# Reading an antibody interface on CutA1

An arginine at the end of a helix stands out in this site on CutA1, a bacterial divalent ion tolerance protein: both chains of the starting antibody Fv reach it. All structures here come from models, and every effect on binding is predicted from them rather than measured.

Target sequence: MGTLPSPARCAMQDAPRKDKGRSPMPSMVYITASGPDEADAIAAALVERRLAACVNVLGPIRSVYRWEGAVEKATEVALIAKTADDRVQDLIGAVRSMHSYDVPCIVVLPVTTGNPDFLDWIHAETR

Starting antibody: VH: QVQLVQSGAEVKKPGASVKVSCKAFGYTFTDHYMHWVRQAPGQGLEWVGWIYPDSGDTNYAQKFQGRVTMTRDTSISTAYMELSRLRSDDTAVYYCARSDSGTYVQAIWGQGTMVTVSS VL: DIQMTQSPSSVSASVGDRVTIACRASESVYRLVNWYQQRPGKAPQLLIYAAKKLQSGVPSRFSGSGSGTDFTLTINSLQPEDFATYYCQQDLGEHPTFGGGTKLEIK

The two are predicted to dock like this:
């Protein structure tokens, strides 16, 4: 009973949708988390709240940084959230609320171009 | 210093509508979500919905879709919740509560407005 | 909607006791659970968010724990002002939901 759905007919029958305002360009947001459980919570909340269209959990990273006068090392988890520019401030607020760090890494990278269908999808899923 | 002050108690008949107000003090009204939560006598808390005052965007619990309307007047830092076609089981205390941008944690609450629906 | 089930519905305890209140989500909410205290006749007050983070001004005798579906609120060394009703809430998605509440009464 495994069938692959054929979505083309329903998607192609969508009502005419004209964004009369300027659609926000997407942004990528680079986030580091203290571990995989925190990363999973951040990723889930951002998508479920429509603050990101998707979040890539890239996996473990080794971090080297200066903190309170000393060079420190840690293992962290990197994430990339893909969202509309007009969602970025709410995204930052949500991550800060969930994050274990006092000063979490949350850095915005503007998207200047890309696959138009994917960029449209990011906008649609963050409404 | 941050506080939310709600309008006074209301008594309504079934089928009527009620509009509860919530005036915000001590913060930038447009920067924070405003939630509405109700509590029937002797019962627990029930989330009704939120409004984001800057955009006017709203999100309602499914149970209240079609009967609730949340609005605001940013010039007087006031949020409103209107519930129509009232039934006796809408009798409750209605609270407004503020959350921070991007979160749904209700850290600041109004004093509550008792709405009684009786024939 | 994600259902939140609290237990027990009520508990009797004495000043100085340690009390634990449980909350179970119908599906994983990760650590996105908040706890509120409501004294009789008053509005709820936030105690804990993100499962274990204490809200500013909340005494350290309150603590939270859990992840996934099972969460607890613990009150160490119960004080007279702690007799109230406690609610958990999940806020994973756009529609947060509350547990049914646990009434804490003086024995």

HC and LC mark the antibody's heavy and light chains, and residues with neither label belong to the target. Numbering runs sequentially along each chain.

That arginine, Arg49, initially forms a salt bridge with LC Asp91, lies against HC Tyr104 and hydrogen-bonds to the antibody's backbone. Each candidate is compared with the parent sequence, meaning the best design so far.

## The surface around Met98 and Arg49

Q: Is the candidate with phenylalanine in place of LC Arg31 predicted to bind more strongly?

A: Yes, it appears to, and it becomes the parent sequence. The old arginine forms a salt bridge with Glu38. Phenylalanine gives up the charge pair but still rests on Glu38 and adds Ala41 and Met98, while LC Leu32 loses Ala45. Covering this nonpolar patch seems worth more than the salt bridge.

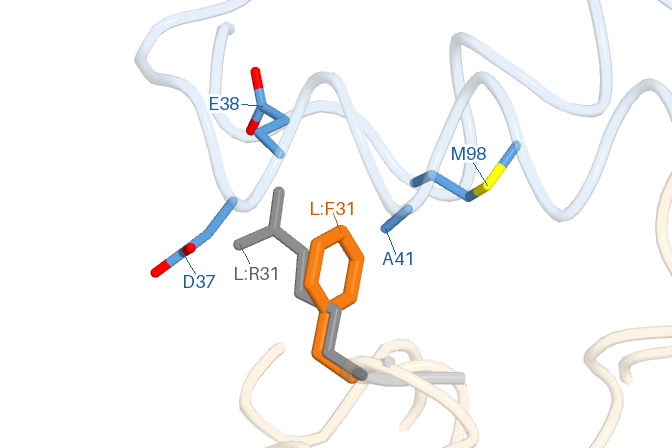
Phenylalanine (orange) in place of LC Arg31 (gray), with target residues Asp37, Glu38, Ala41 and Met98 in blue. Only one of the repeated predictions is pictured each time, with dashes for its possible hydrogen bonds; a bond that most other predictions lack is treated as absent in the text.

Q: How does histidine in place of LC Lys53 change affinity?

A: It is predicted to lower it sharply, so lysine stays. Lysine hydrogen-bonds to the backbone of Ser97 and His99, where a helix ends, whereas histidine holds no lasting contact. It is probably too short to reach those backbone oxygens.

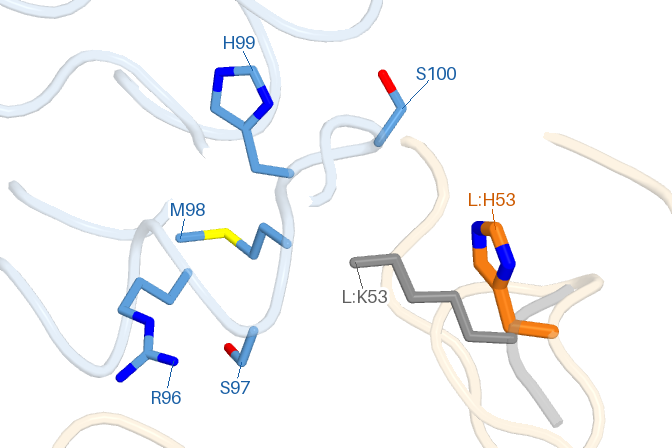
Histidine in place of LC Lys53, beside the target stretch from Arg96 to Ser100.

Q: Briefly, what do leucine in place of HC Gly102 and threonine in place of LC Lys53 do to binding?

A: They greatly impair predicted binding, and neither is kept. In the parent sequence, the glycine's backbone bonds to Arg49 and the lysine holds the helix end. The candidate has no reliable modelled position, so crowding by leucine and threonine's short reach are only possible explanations.

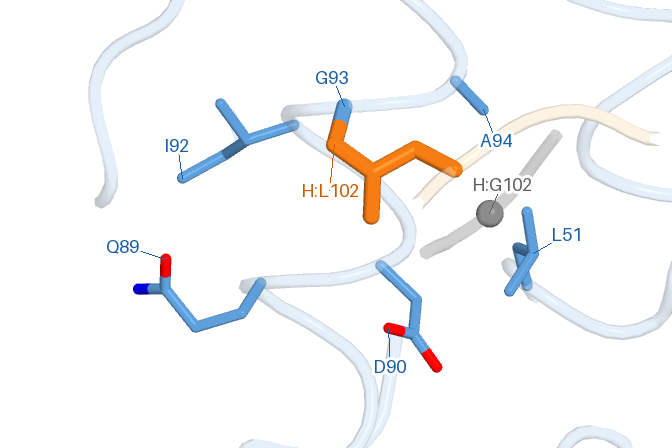
Leucine in place of HC Gly102, near target Leu51, Asp90, Gly93 and Ala94.

Q: Is leucine in place of LC Phe31 predicted to strengthen binding?

A: No, binding appears weaker, and phenylalanine remains. Leucine keeps Ala41 but loses Glu38 and Met98, which suggests that spanning the patch takes a broad ring. New contacts from LC Tyr49 to Ser97 and from LC Lys53 to the Arg96 backbone do not make up the difference.

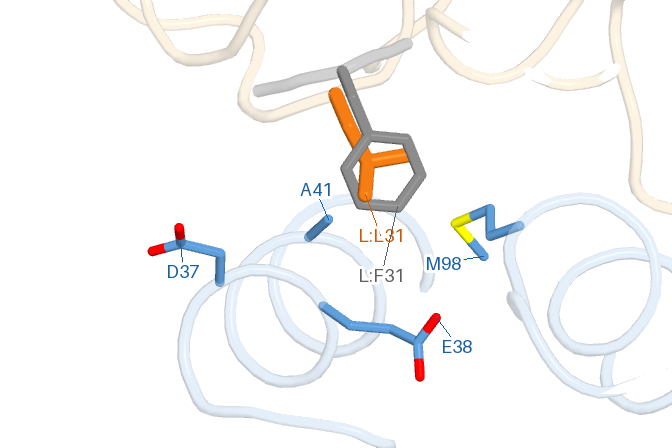
Leucine in place of LC Phe31, with target Glu38, Ala41 and Met98.

## The CDR3 loops and the Glu48 edge

Q: How do isoleucine in place of HC Val105 and lysine in place of LC Gly93 change affinity?

A: They raise computed affinity, and both join the parent sequence. Isoleucine only grazes Ser97, as valine does. Lysine settles against Glu48, which glycine hardly reaches, although LC Leu92 loses its backbone bond to Arg49. The added packing may explain the gain, but neither swap is tested alone.

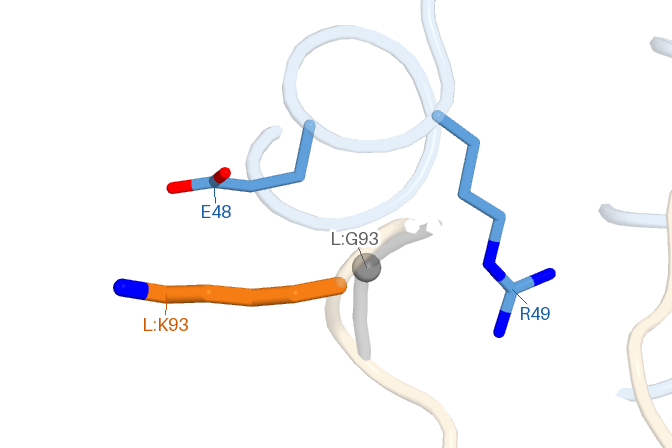
Lysine in place of LC Gly93, with target Glu48 and Arg49.

Q: In short, what follows from leucine in place of LC Lys93 and tyrosine in place of LC Glu94?

A: Predicted binding is impaired, and both are dropped. Leucine preserves the packing against Glu48. Tyrosine, however, gives up glutamate's salt bridge with Arg50 and merely brushes Glu48 and Arg49. The missing charge pair is a plausible cause, though both swaps may contribute.

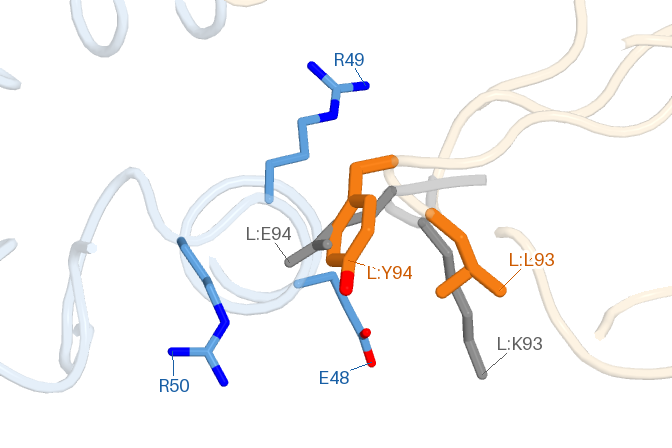
Leucine in place of LC Lys93 and tyrosine in place of LC Glu94, with target Glu48, Arg49 and Arg50.

## The helix face from Asp40 to Arg49

Q: Is the candidate with isoleucine in place of HC Tyr104 and asparagine in place of LC Leu32 predicted to bind more strongly?

A: No, it appears to bind far more weakly and is set aside. The parent's tyrosine lies against Arg49 and its leucine against Met98. The candidate cannot be placed with confidence, but removing a ring and putting a polar amide beside methionine could each cost packing.

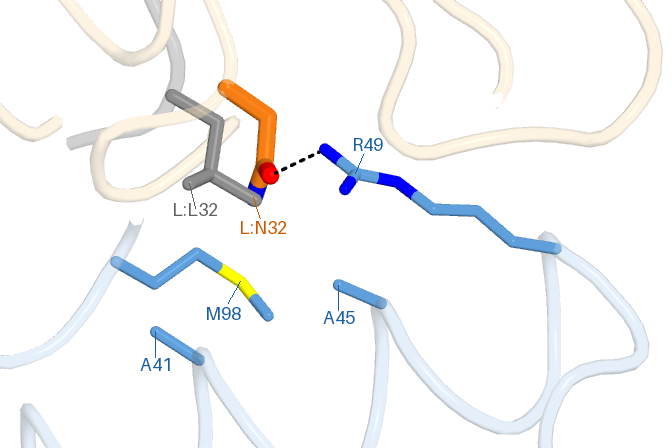
Asparagine in place of LC Leu32, with target Ala41, Ala45, Arg49 and Met98.

Q: How do lysine in place of LC Tyr30 and glutamine in place of LC Lys53 change affinity?

A: Expected affinity falls steeply, so the parent sequence stands. The swaps remove both the ring covering Asp40, Ala41 and Ala44 and the charged group bonding to Ser97 and His99. No dependable arrangement emerges to show which loss matters more.

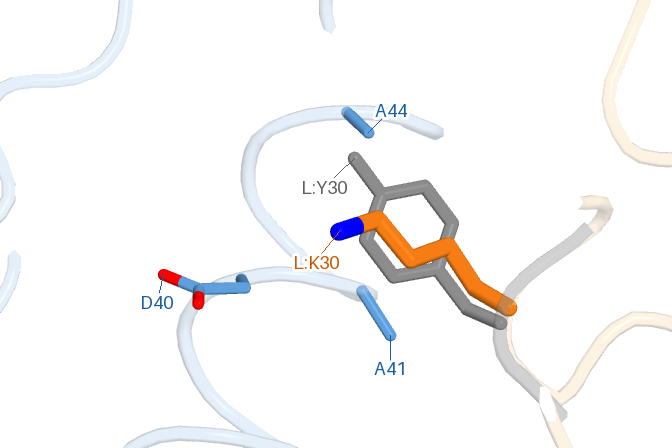
Lysine in place of LC Tyr30, overlaid on the parent's pose beside target Asp40, Ala41 and Ala44.

Q: Briefly, what do tryptophan in place of HC Tyr104 and phenylalanine in place of LC Leu32 do to binding?

A: They impair it in the model and are not kept. Tryptophan still meets Arg49, phenylalanine adds Ala41 and Ala45 to the Met98 contact, and HC Tyr33 gains a hydrogen bond to Asp90. These contacts do not explain the decline.

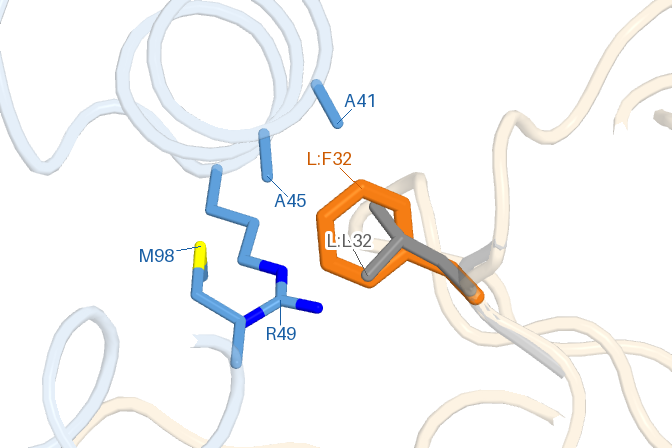
Phenylalanine in place of LC Leu32, with target Ala41, Ala45, Arg49 and Met98.

Q: Are tyrosine in place of LC Leu32 and valine in place of LC Leu92 predicted to strengthen binding?

A: No, it appears much weaker, and both leucines stay. LC Leu32 touches Met98, while LC Leu92 covers Ala44, Ala45 and Glu48. Tyrosine may be too bulky and valine too short, but the candidate's placement is too uncertain to tell.

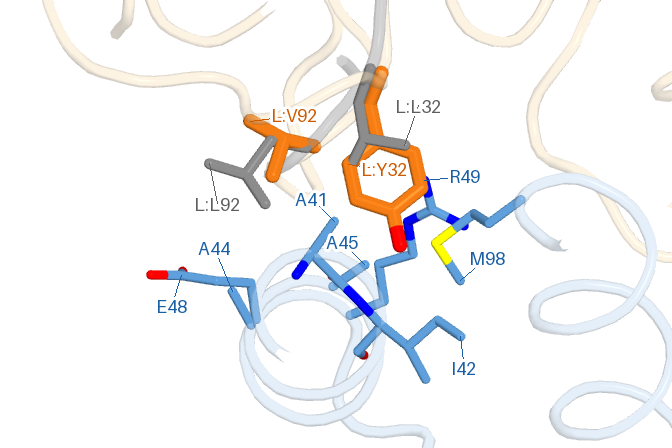
Tyrosine in place of LC Leu32 and valine in place of LC Leu92, overlaid on the parent's pose near target Ala44, Ala45, Glu48 and Met98.

## The helix from Asp90 to Ser97, and neighbouring Arg49

Q: How does phenylalanine in place of LC Tyr49 change affinity?

A: Predicted affinity is about the same, and tyrosine is retained. Either ring at this framework position only skims Ser97, so the hydroxyl seems to contribute little.

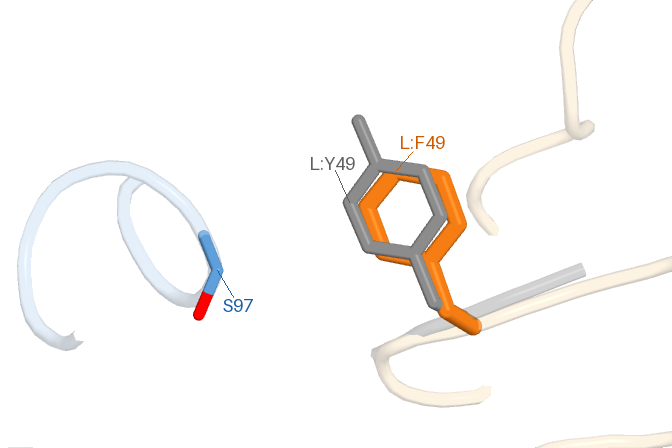
Phenylalanine in place of LC Tyr49, beside target Ser97.

Q: In short, what follows from threonine in place of HC Ser101 and lysine in place of LC Asp91?

A: Computed binding suffers badly, and the pair is rejected. The parent's serine sits loosely near Asp90, while its aspartate holds Arg49 through a salt bridge and a backbone hydrogen bond. Lysine would plausibly repel that arginine, though there is no trustworthy structure to confirm it.

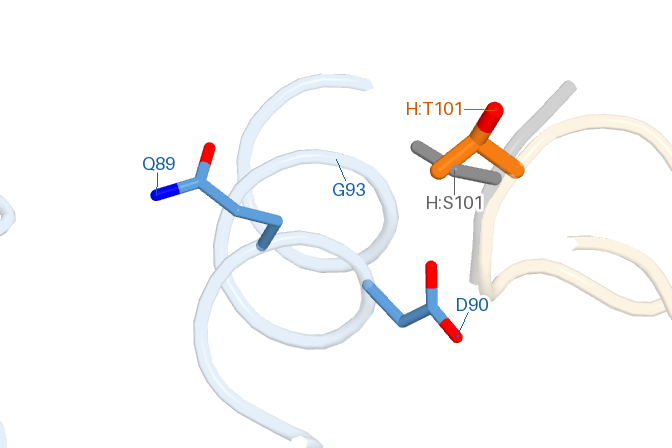
Threonine in place of HC Ser101, with target Gln89, Asp90 and Gly93.

Q: Is the candidate with alanine in place of HC Ile105 and methionine in place of LC Lys53 predicted to bind more strongly?

A: No, it appears far weaker, leaving the parent sequence unchanged. Neither new residue keeps a stable contact. Alanine loses only a light touch on Ser97, whereas methionine loses the backbone bonds to Ser97 and His99. Methionine is nearly as long as lysine, which suggests that reach without an amino group is not enough.

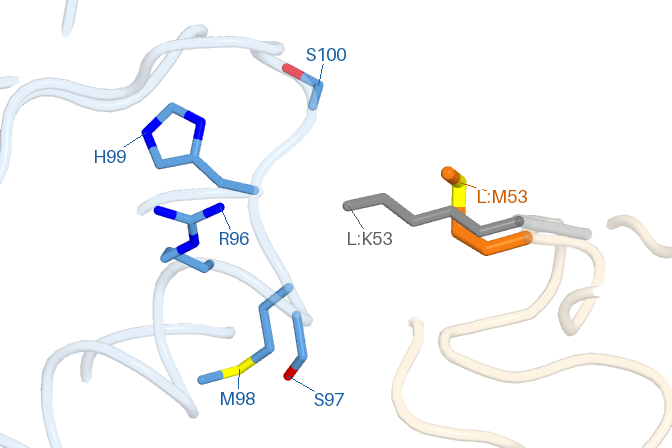
Methionine in place of LC Lys53, beside target Arg96 to Ser100.

## LC CDR1 and the CDR3 loops

Q: How does lysine in place of LC Leu32 change affinity?

A: It is expected to lower it greatly, so leucine stays. Leucine offers Met98 a nonpolar partner, and the lysine candidate finds no convincing fit. Burying a charge beside Met98 and near Arg49 is probably costly.

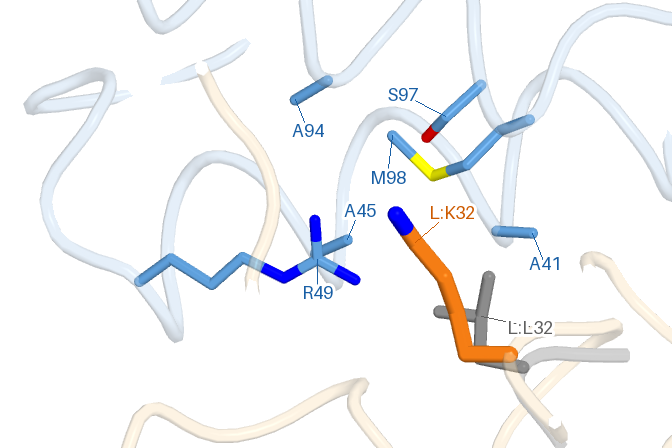
Lysine in place of LC Leu32, overlaid on the parent's pose among target Ala45, Arg49 and Met98.

Q: Briefly, what does methionine in place of LC Tyr30 do to binding?

A: It severely impairs predicted binding and is dropped. Methionine keeps Asp40 and Ala41 but loses Ala44, and a new salt bridge from LC Lys93 to Glu48 does not compensate. A flat ring likely covers this helix face better than a flexible chain.

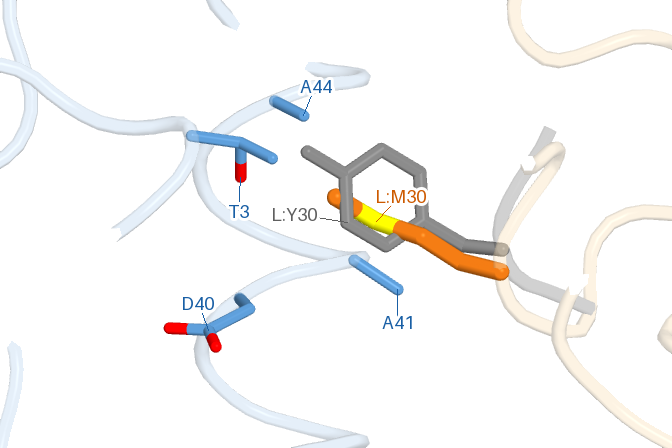
Methionine in place of LC Tyr30, with target Asp40, Ala41 and Ala44.

Q: Are threonine in place of HC Ser101 and threonine in place of LC Lys93 predicted to strengthen binding?

A: Yes, binding appears stronger, and both are kept. HC Thr101 rests against Asp90, which serine only brushes, and HC Tyr52 gains a hydrogen bond to it. Meanwhile LC Thr93 loosens the contact with Glu48, and HC Gly102 loses its bond to Arg49. A closer fit around Asp90 may outweigh those losses, though neither swap can take sole credit. The result also points to LC Lys91 as the likelier problem in the earlier candidate carrying HC Thr101.

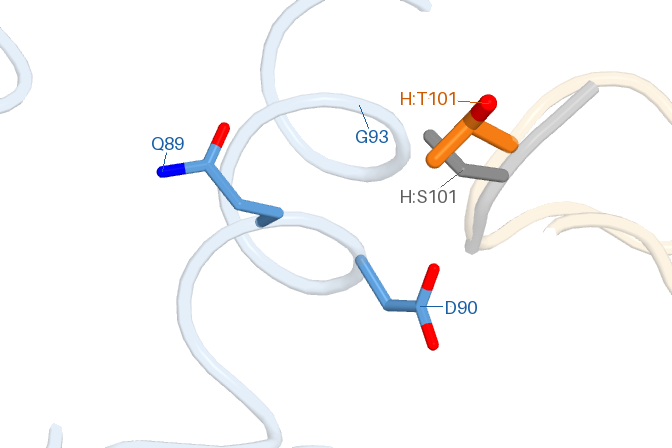
Threonine in place of HC Ser101, beside target Gln89, Asp90 and Gly93.

## The whole interface

This last candidate is the best overall, with predicted binding far stronger than at the start and a confidently modelled interface. It carries HC Thr101, HC Ile105, LC Phe31 and LC Thr93.

Final antibody: VH: QVQLVQSGAEVKKPGASVKVSCKAFGYTFTDHYMHWVRQAPGQGLEWVGWIYPDSGDTNYAQKFQGRVTMTRDTSISTAYMELSRLRSDDTAVYYCARSDTGTYIQAIWGQGTMVTVSS VL: DIQMTQSPSSVSASVGDRVTIACRASESVYFLVNWYQQRPGKAPQLLIYAAKKLQSGVPSRFSGSGSGTDFTLTINSLQPEDFATYYCQQDLTEHPTFGGGTKLEIK

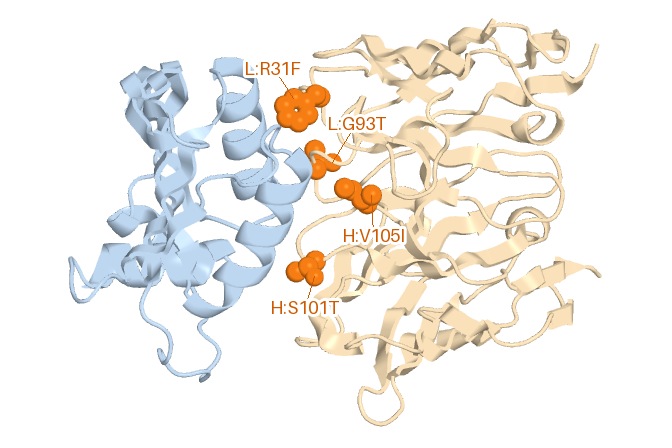
The final complex, with the target pale blue, the antibody pale orange and side chains that differ from the start as orange spheres.

The predictions favor aromatic rings at LC 30 and LC 31 over the alanine-rich helix face, leucine at LC 32 against Met98, and lysine at LC 53 to bond with the Ser97 and His99 backbone. Each of these has support from a single swap.

Paired swaps suggest, less firmly, acidic residues at LC 91 and LC 94 for Arg49 and Arg50, leucine at LC 92 along the helix, tyrosine at HC 104 against Arg49, and threonine at HC 101 beside Asp90. LC 49 accepts either ring tested, and LC 93 seems not to need a charge.

The predictions argue against trading the LC CDR1 rings for aliphatic chains, putting positive charge at LC 32 or LC 91, and replacing LC Lys53. Larger rings at LC 32 also call for caution, since added contacts do not always bring stronger predicted binding.